# Fitting a minibinder to a DUF3331 domain

How does a small protein hold a surface that is part greasy helix, part exposed strand edge, and dotted with charges? The helix offers nonpolar packing, the strand offers backbone hydrogen bonds, and any charge that gets covered needs a partner to replace the water it loses. Our target, a DUF3331 domain-containing protein from Burkholderiaceae, poses all three problems.

Target sequence: MLTEACRSGNATTQAPVVRVVEVSDDHLLVRWVEPGKCHYGEQKWRLGVASRNGYCVLSNRRIGRGEPAYRPTGRPRPRNYVAMIAVTAIEALYMAVARQID

Starting binder, 87 residues: MSKEKKIFIGVEFEDGKFSIFYDKDKIKVEIIITKKLLLKFRDKFLKKGIDIDNEKENKKKIYEIFVPAAIEYIRMLLEEAKESENQ

The predicted pose of the binder on its target:
Amino acid sequence: MLTEACRSGNATTQAPVVRVVEVSDDHLLVRWVEPGKCHYGEQKWRLGVASRNGYCVLSNRRIGRGEPAYRPTGRPRPRNYVAMIAVTAIEALYMAVARQID
Amino acid sequence: MSKEKKIFIGVEFEDGKFSIFYDKDKIKVEIIITKKLLLKFRDKFLKKGIDIDNEKENKKKIYEIFVPAAIEYIRMLLEEAKESENQ
């Protein structure tokens, strides 16, 4: 199994196309297209905690282990299971809209 | 001009959905603002005279709010990333 190799080789040509197609109170629906690896048309991501240090796929900010983050769900375990979206990236969306309305 | 990265930011409103597109470091991100998200701001829109349940008649006003919001959002994401690298 090369799960770690997928993580360690991500600097080459592994740019996913990421679409957050729905923002709900307790989950996101995400479309994920990673050429040569995986494709999920409407993947549910739930709020949890980061199981390891990583980066937000939307902003590239660092996410520390234990920090709240949205993570992919599904069975069998999705091939992008290490991917995370920071809660702050979703909160920033709400704040940006709120500033323009106020 | 040096070899600076270009960031495309686009906004579309179609079928009651706003899409924010940007392309950073060869990562293409699209965020679709759904009706569910718009409804969280319904009272604030109404205070500005915008009824989001009547999208056809308010489309221009909704765009005038969401285009600058999308730009600000992308700026906030970029700043967040920079700050996280500086700890």

Every structure and binding outcome here is a computer prediction, not a measurement.

The binder lays its third strand alongside target V18 to V20 and sets two helices against the target helix running from T88 to I101. Each step edits the best design so far, the parent. Edits always refer to binder residues.

## 1. Y73I

Binder Y73, in the second helix, packs against target A92 and L93 and hydrogen-bonds to the backbone of A89. Where does Y73I belong: stronger binder, weaker binder, or no change?

Result: A much weaker binder, by prediction.

The variant has no reliable docked arrangement, so we cannot read its contacts. Isoleucine probably lacks both the reach and the hydroxyl this position uses.

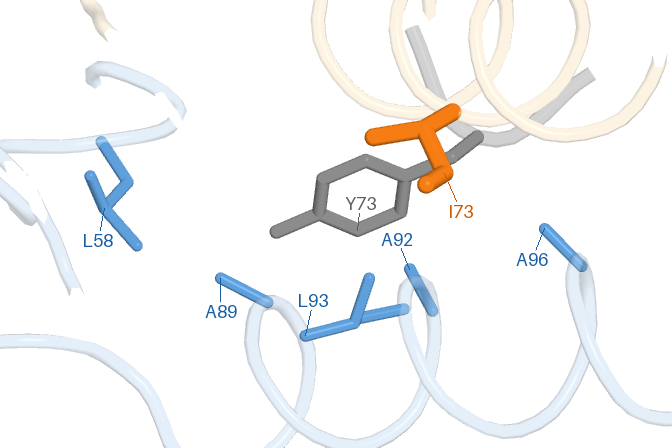
Y73I near target A89, A92 and L93, with the old side chain gray, the new one orange and target residues blue. Each close-up shows one of several predicted models, with close polar atoms joined by dashes; some don't hold up in repeat predictions, and the text doesn't count them.

## 2. E80Q

Farther along that helix, binder E80 rests on target R61 and hydrogen-bonds to T88. Would E80Q bind less well than the parent?

Result: No, it is predicted to bind better.

Q80 keeps both contacts, packs on T88 and adds a hydrogen bond to its backbone. An amide can donate to a backbone carbonyl where a carboxylate cannot, which may explain the gain. E80Q is carried forward.

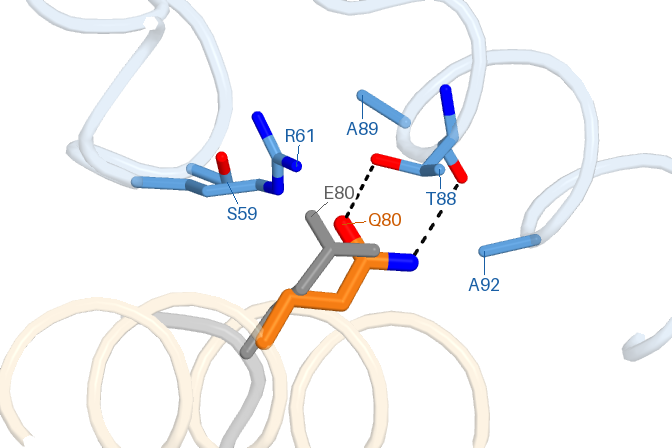
E80Q with target R61 and T88.

## 3. K48Y

Binder K48, in the first helix, leans on target I101. Does K48Y make the binder stick better?

Result: No, predicted binding gets worse.

Y48 still touches I101, but binder K44 loses its salt bridge to target D102, and binder A69 leaves target Q100. A flexible, positive side chain may suit this acidic chain end better than a ring.

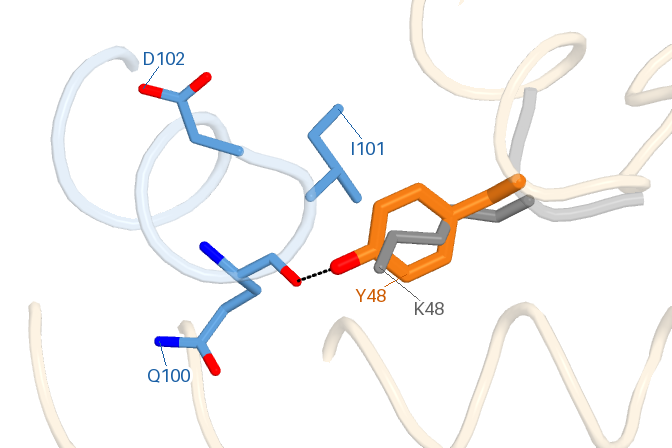
K48Y near target I101 and D102.

## 4. K44Y

One turn earlier, binder K44 packs on target I101 and D102 and forms a salt bridge with D102. Is K44Y a tighter or a looser binder than the parent?

Result: Far looser, in the model.

Y44 packs on target A98 and I101, while binder F41 loses those same two partners. New contacts appear at target V21 and V23, but they apparently cannot make up for a lost charge pair and a disturbed phenylalanine.

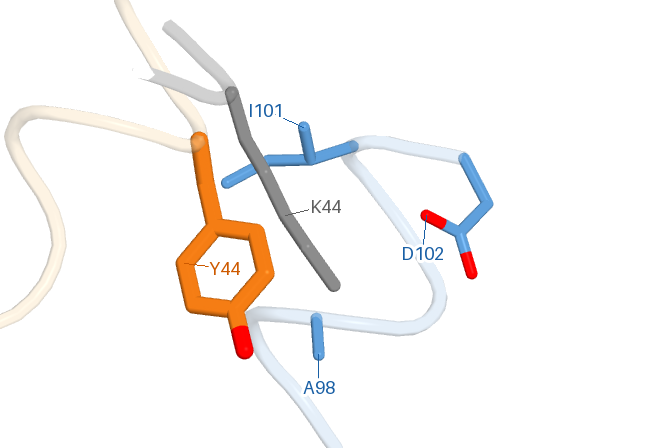
K44Y with target A98, I101 and D102.

## 5. E30D and F45W

Binder E30 pairs its backbone with target V18 and V20 and forms a salt bridge with R19. Binder F45 packs on target I101. With E30D and F45W together, is binding stronger, weaker or unchanged?

Result: Weaker, as computed.

D30 keeps the salt bridge but loses the backbone bond to V20, and W45 still touches only I101. Frayed strand pairing or excess bulk could be responsible; this step cannot separate them.

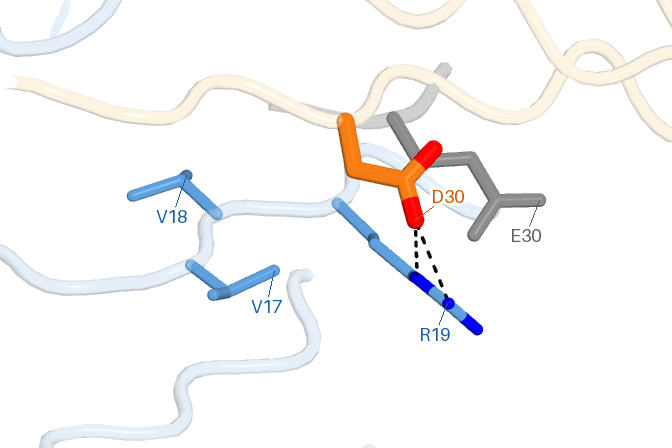
E30D beside target V17, V18 and R19.

## 6. Y22L and K36I

Binder Y22 hydrogen-bonds to the backbone of target L58, and binder K36 packs on target E22 and forms a salt bridge with it. Would Y22L with K36I fall short of the parent?

Result: Yes, it is expected to bind less well.

L22 only grazes L58, and I36 meets E22 with no charge to offer. Binder R75 also comes close to the like-charged target R99. Either lost polar interaction might account for the decline.

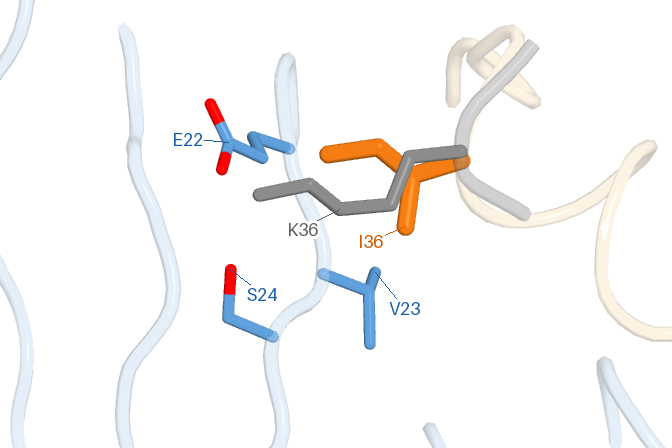
K36I near target E22, V23 and S24.

## 7. K40A and K48E

Binder K40 forms a salt bridge with target D25 and lies against Y94, while binder K48 touches target I101. Do K40A and K48E improve the grip?

Result: No, they worsen modelled binding.

A40 scarcely reaches Y94, E48 scarcely reaches I101, and the D25 bridge is gone. Both edits make the helix less positive opposite acidic target residues, a plausible shared cost.

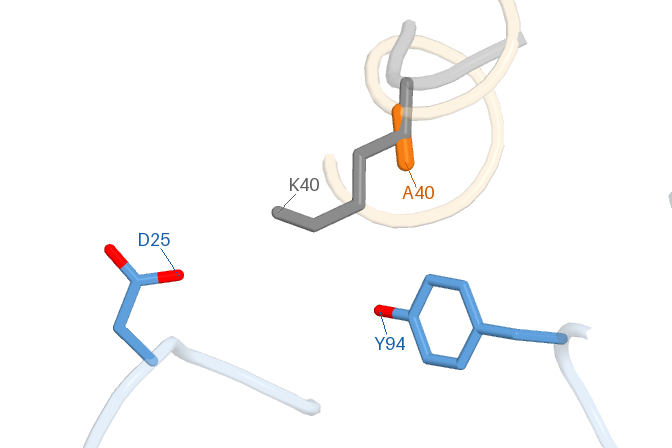
K40A with target D25 and Y94.

## 8. Y73V

Return to binder Y73, with its ring on target A92 and L93 and its hydrogen bond to A89. Does Y73V bind more tightly or more loosely?

Result: Much more loosely, the prediction says.

V73 retains only L93. Valine and isoleucine both branch close to the backbone, are less at home in helices and cannot make the hydrogen bond. Their shared result suggests that nonpolar character alone is insufficient here.

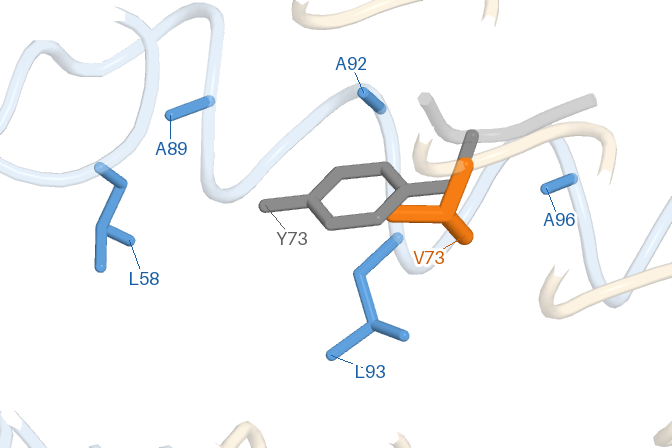
Y73V near target A89, A92 and L93.

## 9. K48D

Binder K48 again lies on target I101, next door to D102. How would you classify K48D: stronger, weaker or no change?

Result: A weaker predicted binder.

D48 hardly touches I101, and binder K44 stops packing on D102. Aspartate is short and may be repelled by the acidic chain end. Tyrosine, glutamate and aspartate all give up lysine's positive charge, a possible common cause, though glutamate comes with a second edit.

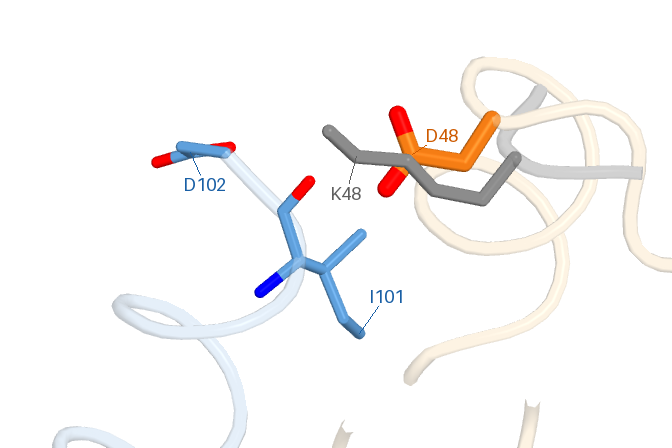
K48D near target I101 and D102.

## 10. F45Y

Binder F45 sets its ring against target I101, and F45Y adds just a hydroxyl. Would this variant bind less well than the parent?

Result: Yes, less well in the model.

Y45 keeps I101. Elsewhere, binder K36 gains a hydrogen bond to target S24, while packing on target Q100 and D102 thins. The contacts give no clear cause, though the hydroxyl finds no target partner.

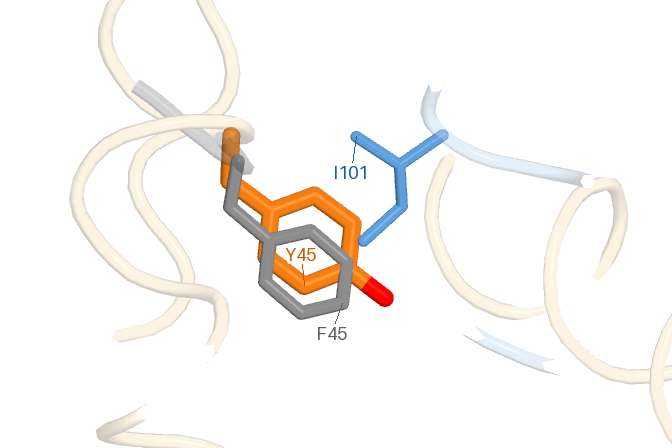
F45Y with target I101.

## 11. F8L and L37F

Binder F8, in the first strand, has no consistent target contact. Binder L37, in the first helix, packs on target V23, L93 and Y94. Do F8L and L37F help the binder hold on?

Result: Yes, predicted binding improves.

L8 also makes no lasting contact, while F37 keeps all three partners and adds V97. The ring may fill this nonpolar patch more fully, but L8 could act through the binder's fold, so neither earns sole credit. Both join the parent.

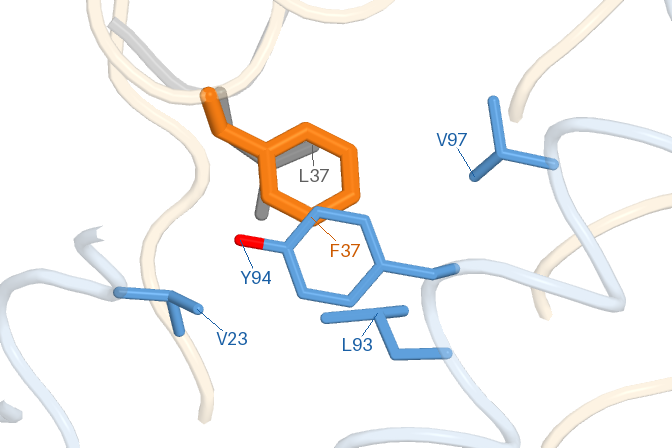
L37F among target V23, L93, Y94 and V97.

## 12. F45G and E72V

Binder F45 covers target I101, and binder E72 packs on target A96 and forms a salt bridge with R99. Tighter or looser with F45G and E72V?

Result: Far looser, by calculation.

G45 all but leaves I101, and V72 touches A96 and R99 without pairing the charge. Binder I32 and F37 lose target V21 and V23, respectively. Lost packing, the missing salt bridge and glycine's tendency to loosen helices could all contribute.

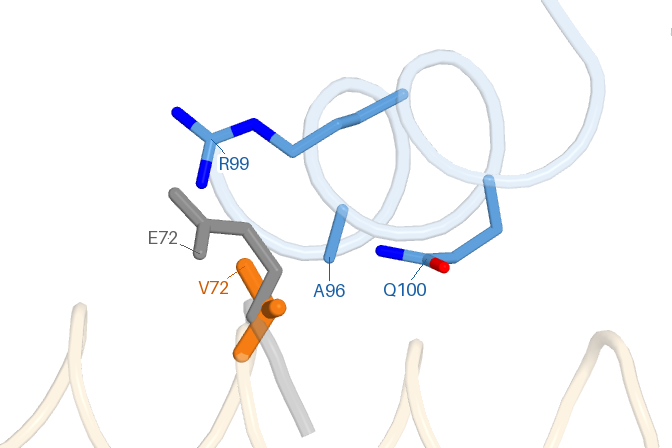
E72V near target A96, R99 and Q100.

## 13. P68Q

Binder P68 sits in the second helix against target Q100. Which bin takes P68Q: stronger, weaker or no change?

Result: Stronger, as predicted by the model.

Q68 still packs on Q100. Binder M76 gains target A96 and R99, and binder K24 bonds to the backbone of target S59, though a few packing contacts disappear. Proline lacks the backbone NH that helices use, so glutamine may let this helix settle better. P68Q is kept.

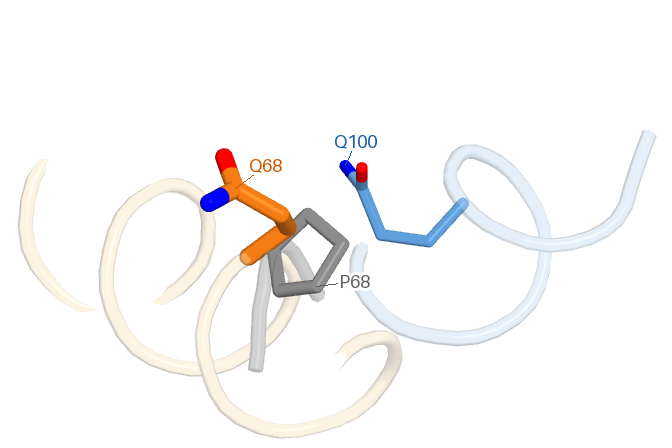
P68Q beside target Q100.

## 14. L77A

Binder L77, one turn beyond Y73, packs on target S59 and A89. Would L77A be a poorer binder than the parent?

Result: Yes, it is computed to bind far less well.

A77 touches only S59, and binder Y73 loses its hydrogen bond to target A89. The leucine seems both to fill space and to support the neighboring tyrosine.

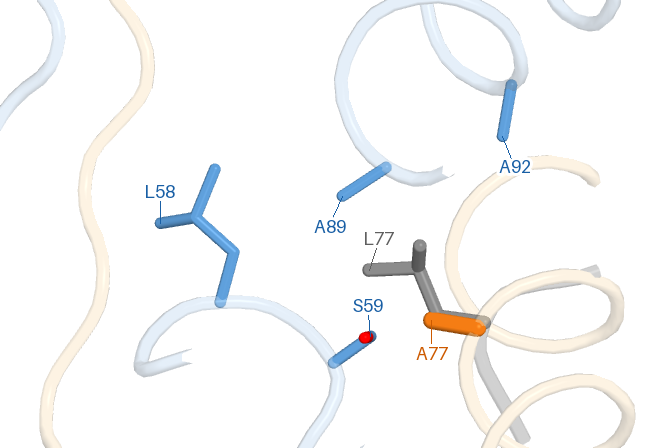
L77A with target S59 and A89.

## 15. K26N and I27A

Binder K26, in a loop, just brushes target A15, and binder I27, in the third strand, packs on target P16. Do K26N and I27A improve binding?

Result: No, predicted binding stays roughly where it was.

N26 brushes A15, A27 only skims A15 and P16, and binder K24 loses its bond to target S59. These peripheral contacts probably contribute little. The parent stays as it is.

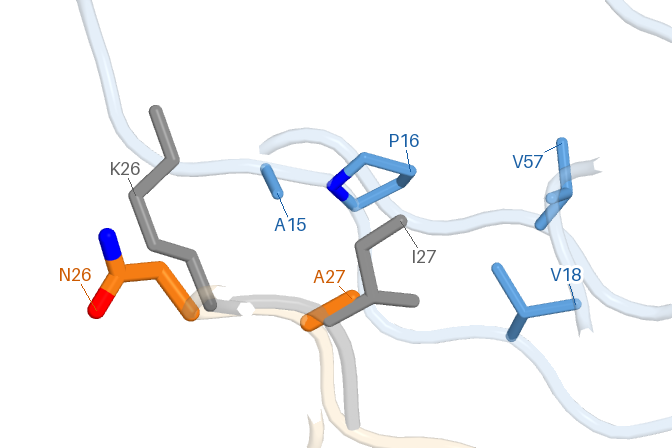
I27A and K26N near target A15 and P16.

## 16. S84D

Binder S84, late in the second helix, packs on target R61 and R62 and hydrogen-bonds to the backbone of R62. Does S84D tighten or loosen binding?

Result: It loosens modelled binding.

D84 keeps those contacts and adds a salt bridge and a backbone hydrogen bond with R62, so the contacts do not explain the loss. Binder E85 already pairs with R62 in the parent, and a second acid may not repay the cost of shedding water.

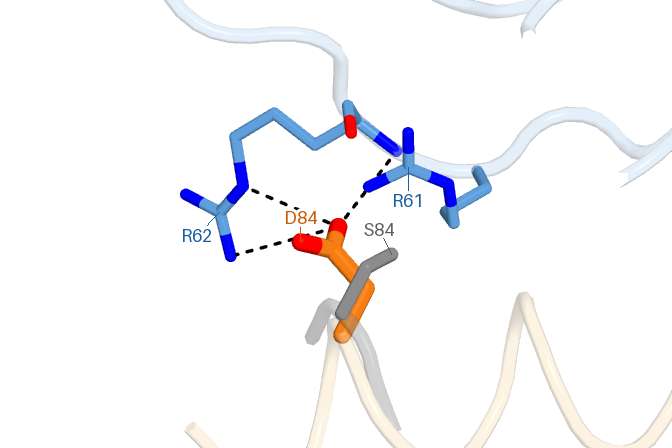
S84D with target R61 and R62.

## What this target wants from a binder

The best design, from step 13, carries F8L, L37F, P68Q and E80Q. It is predicted to bind far better than the start, with a confidently modelled interface.

Final binder: MSKEKKILIGVEFEDGKFSIFYDKDKIKVEIIITKKFLLKFRDKFLKKGIDIDNEKENKKKIYEIFVQAAIEYIRMLLEQAKESENQ

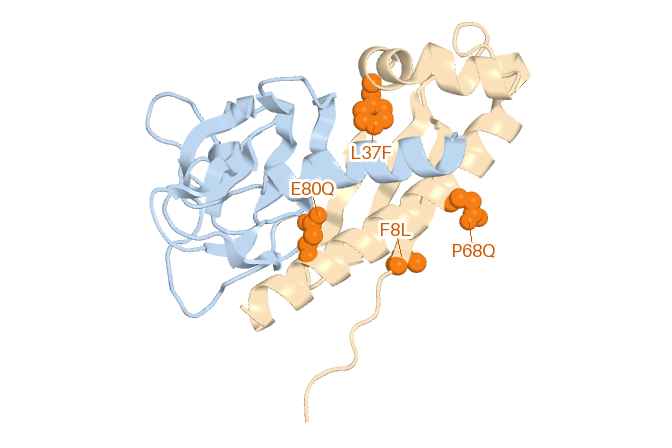
The whole final complex, target pale blue and binder pale orange, with side chains that differ from the start as orange spheres.

The predictions favor large side chains along the target helix. Binder Y73 supplies a ring and a hydrogen bond at target A89 to L93, with L77 packed beside it. Binder F37, F41 and F45 cover target L93 to I101, though F37 is tested only with F8L and F41 is never edited.

Around that core, they favor lysines at binder 44 and 48 near target D102, and glutamine at 68 and 80. They also support keeping the strand pairing with target V18 and V20, the hydrogen bond from binder Y22, and the salt bridges from binder E30, K36, K40 and E72, although this evidence comes from paired edits.

They disfavor shrinking binder 73 or 77, placing tyrosine at 44, 45 or 48, and adding acids at 48 or 84. Even a new salt bridge does not guarantee better predicted binding.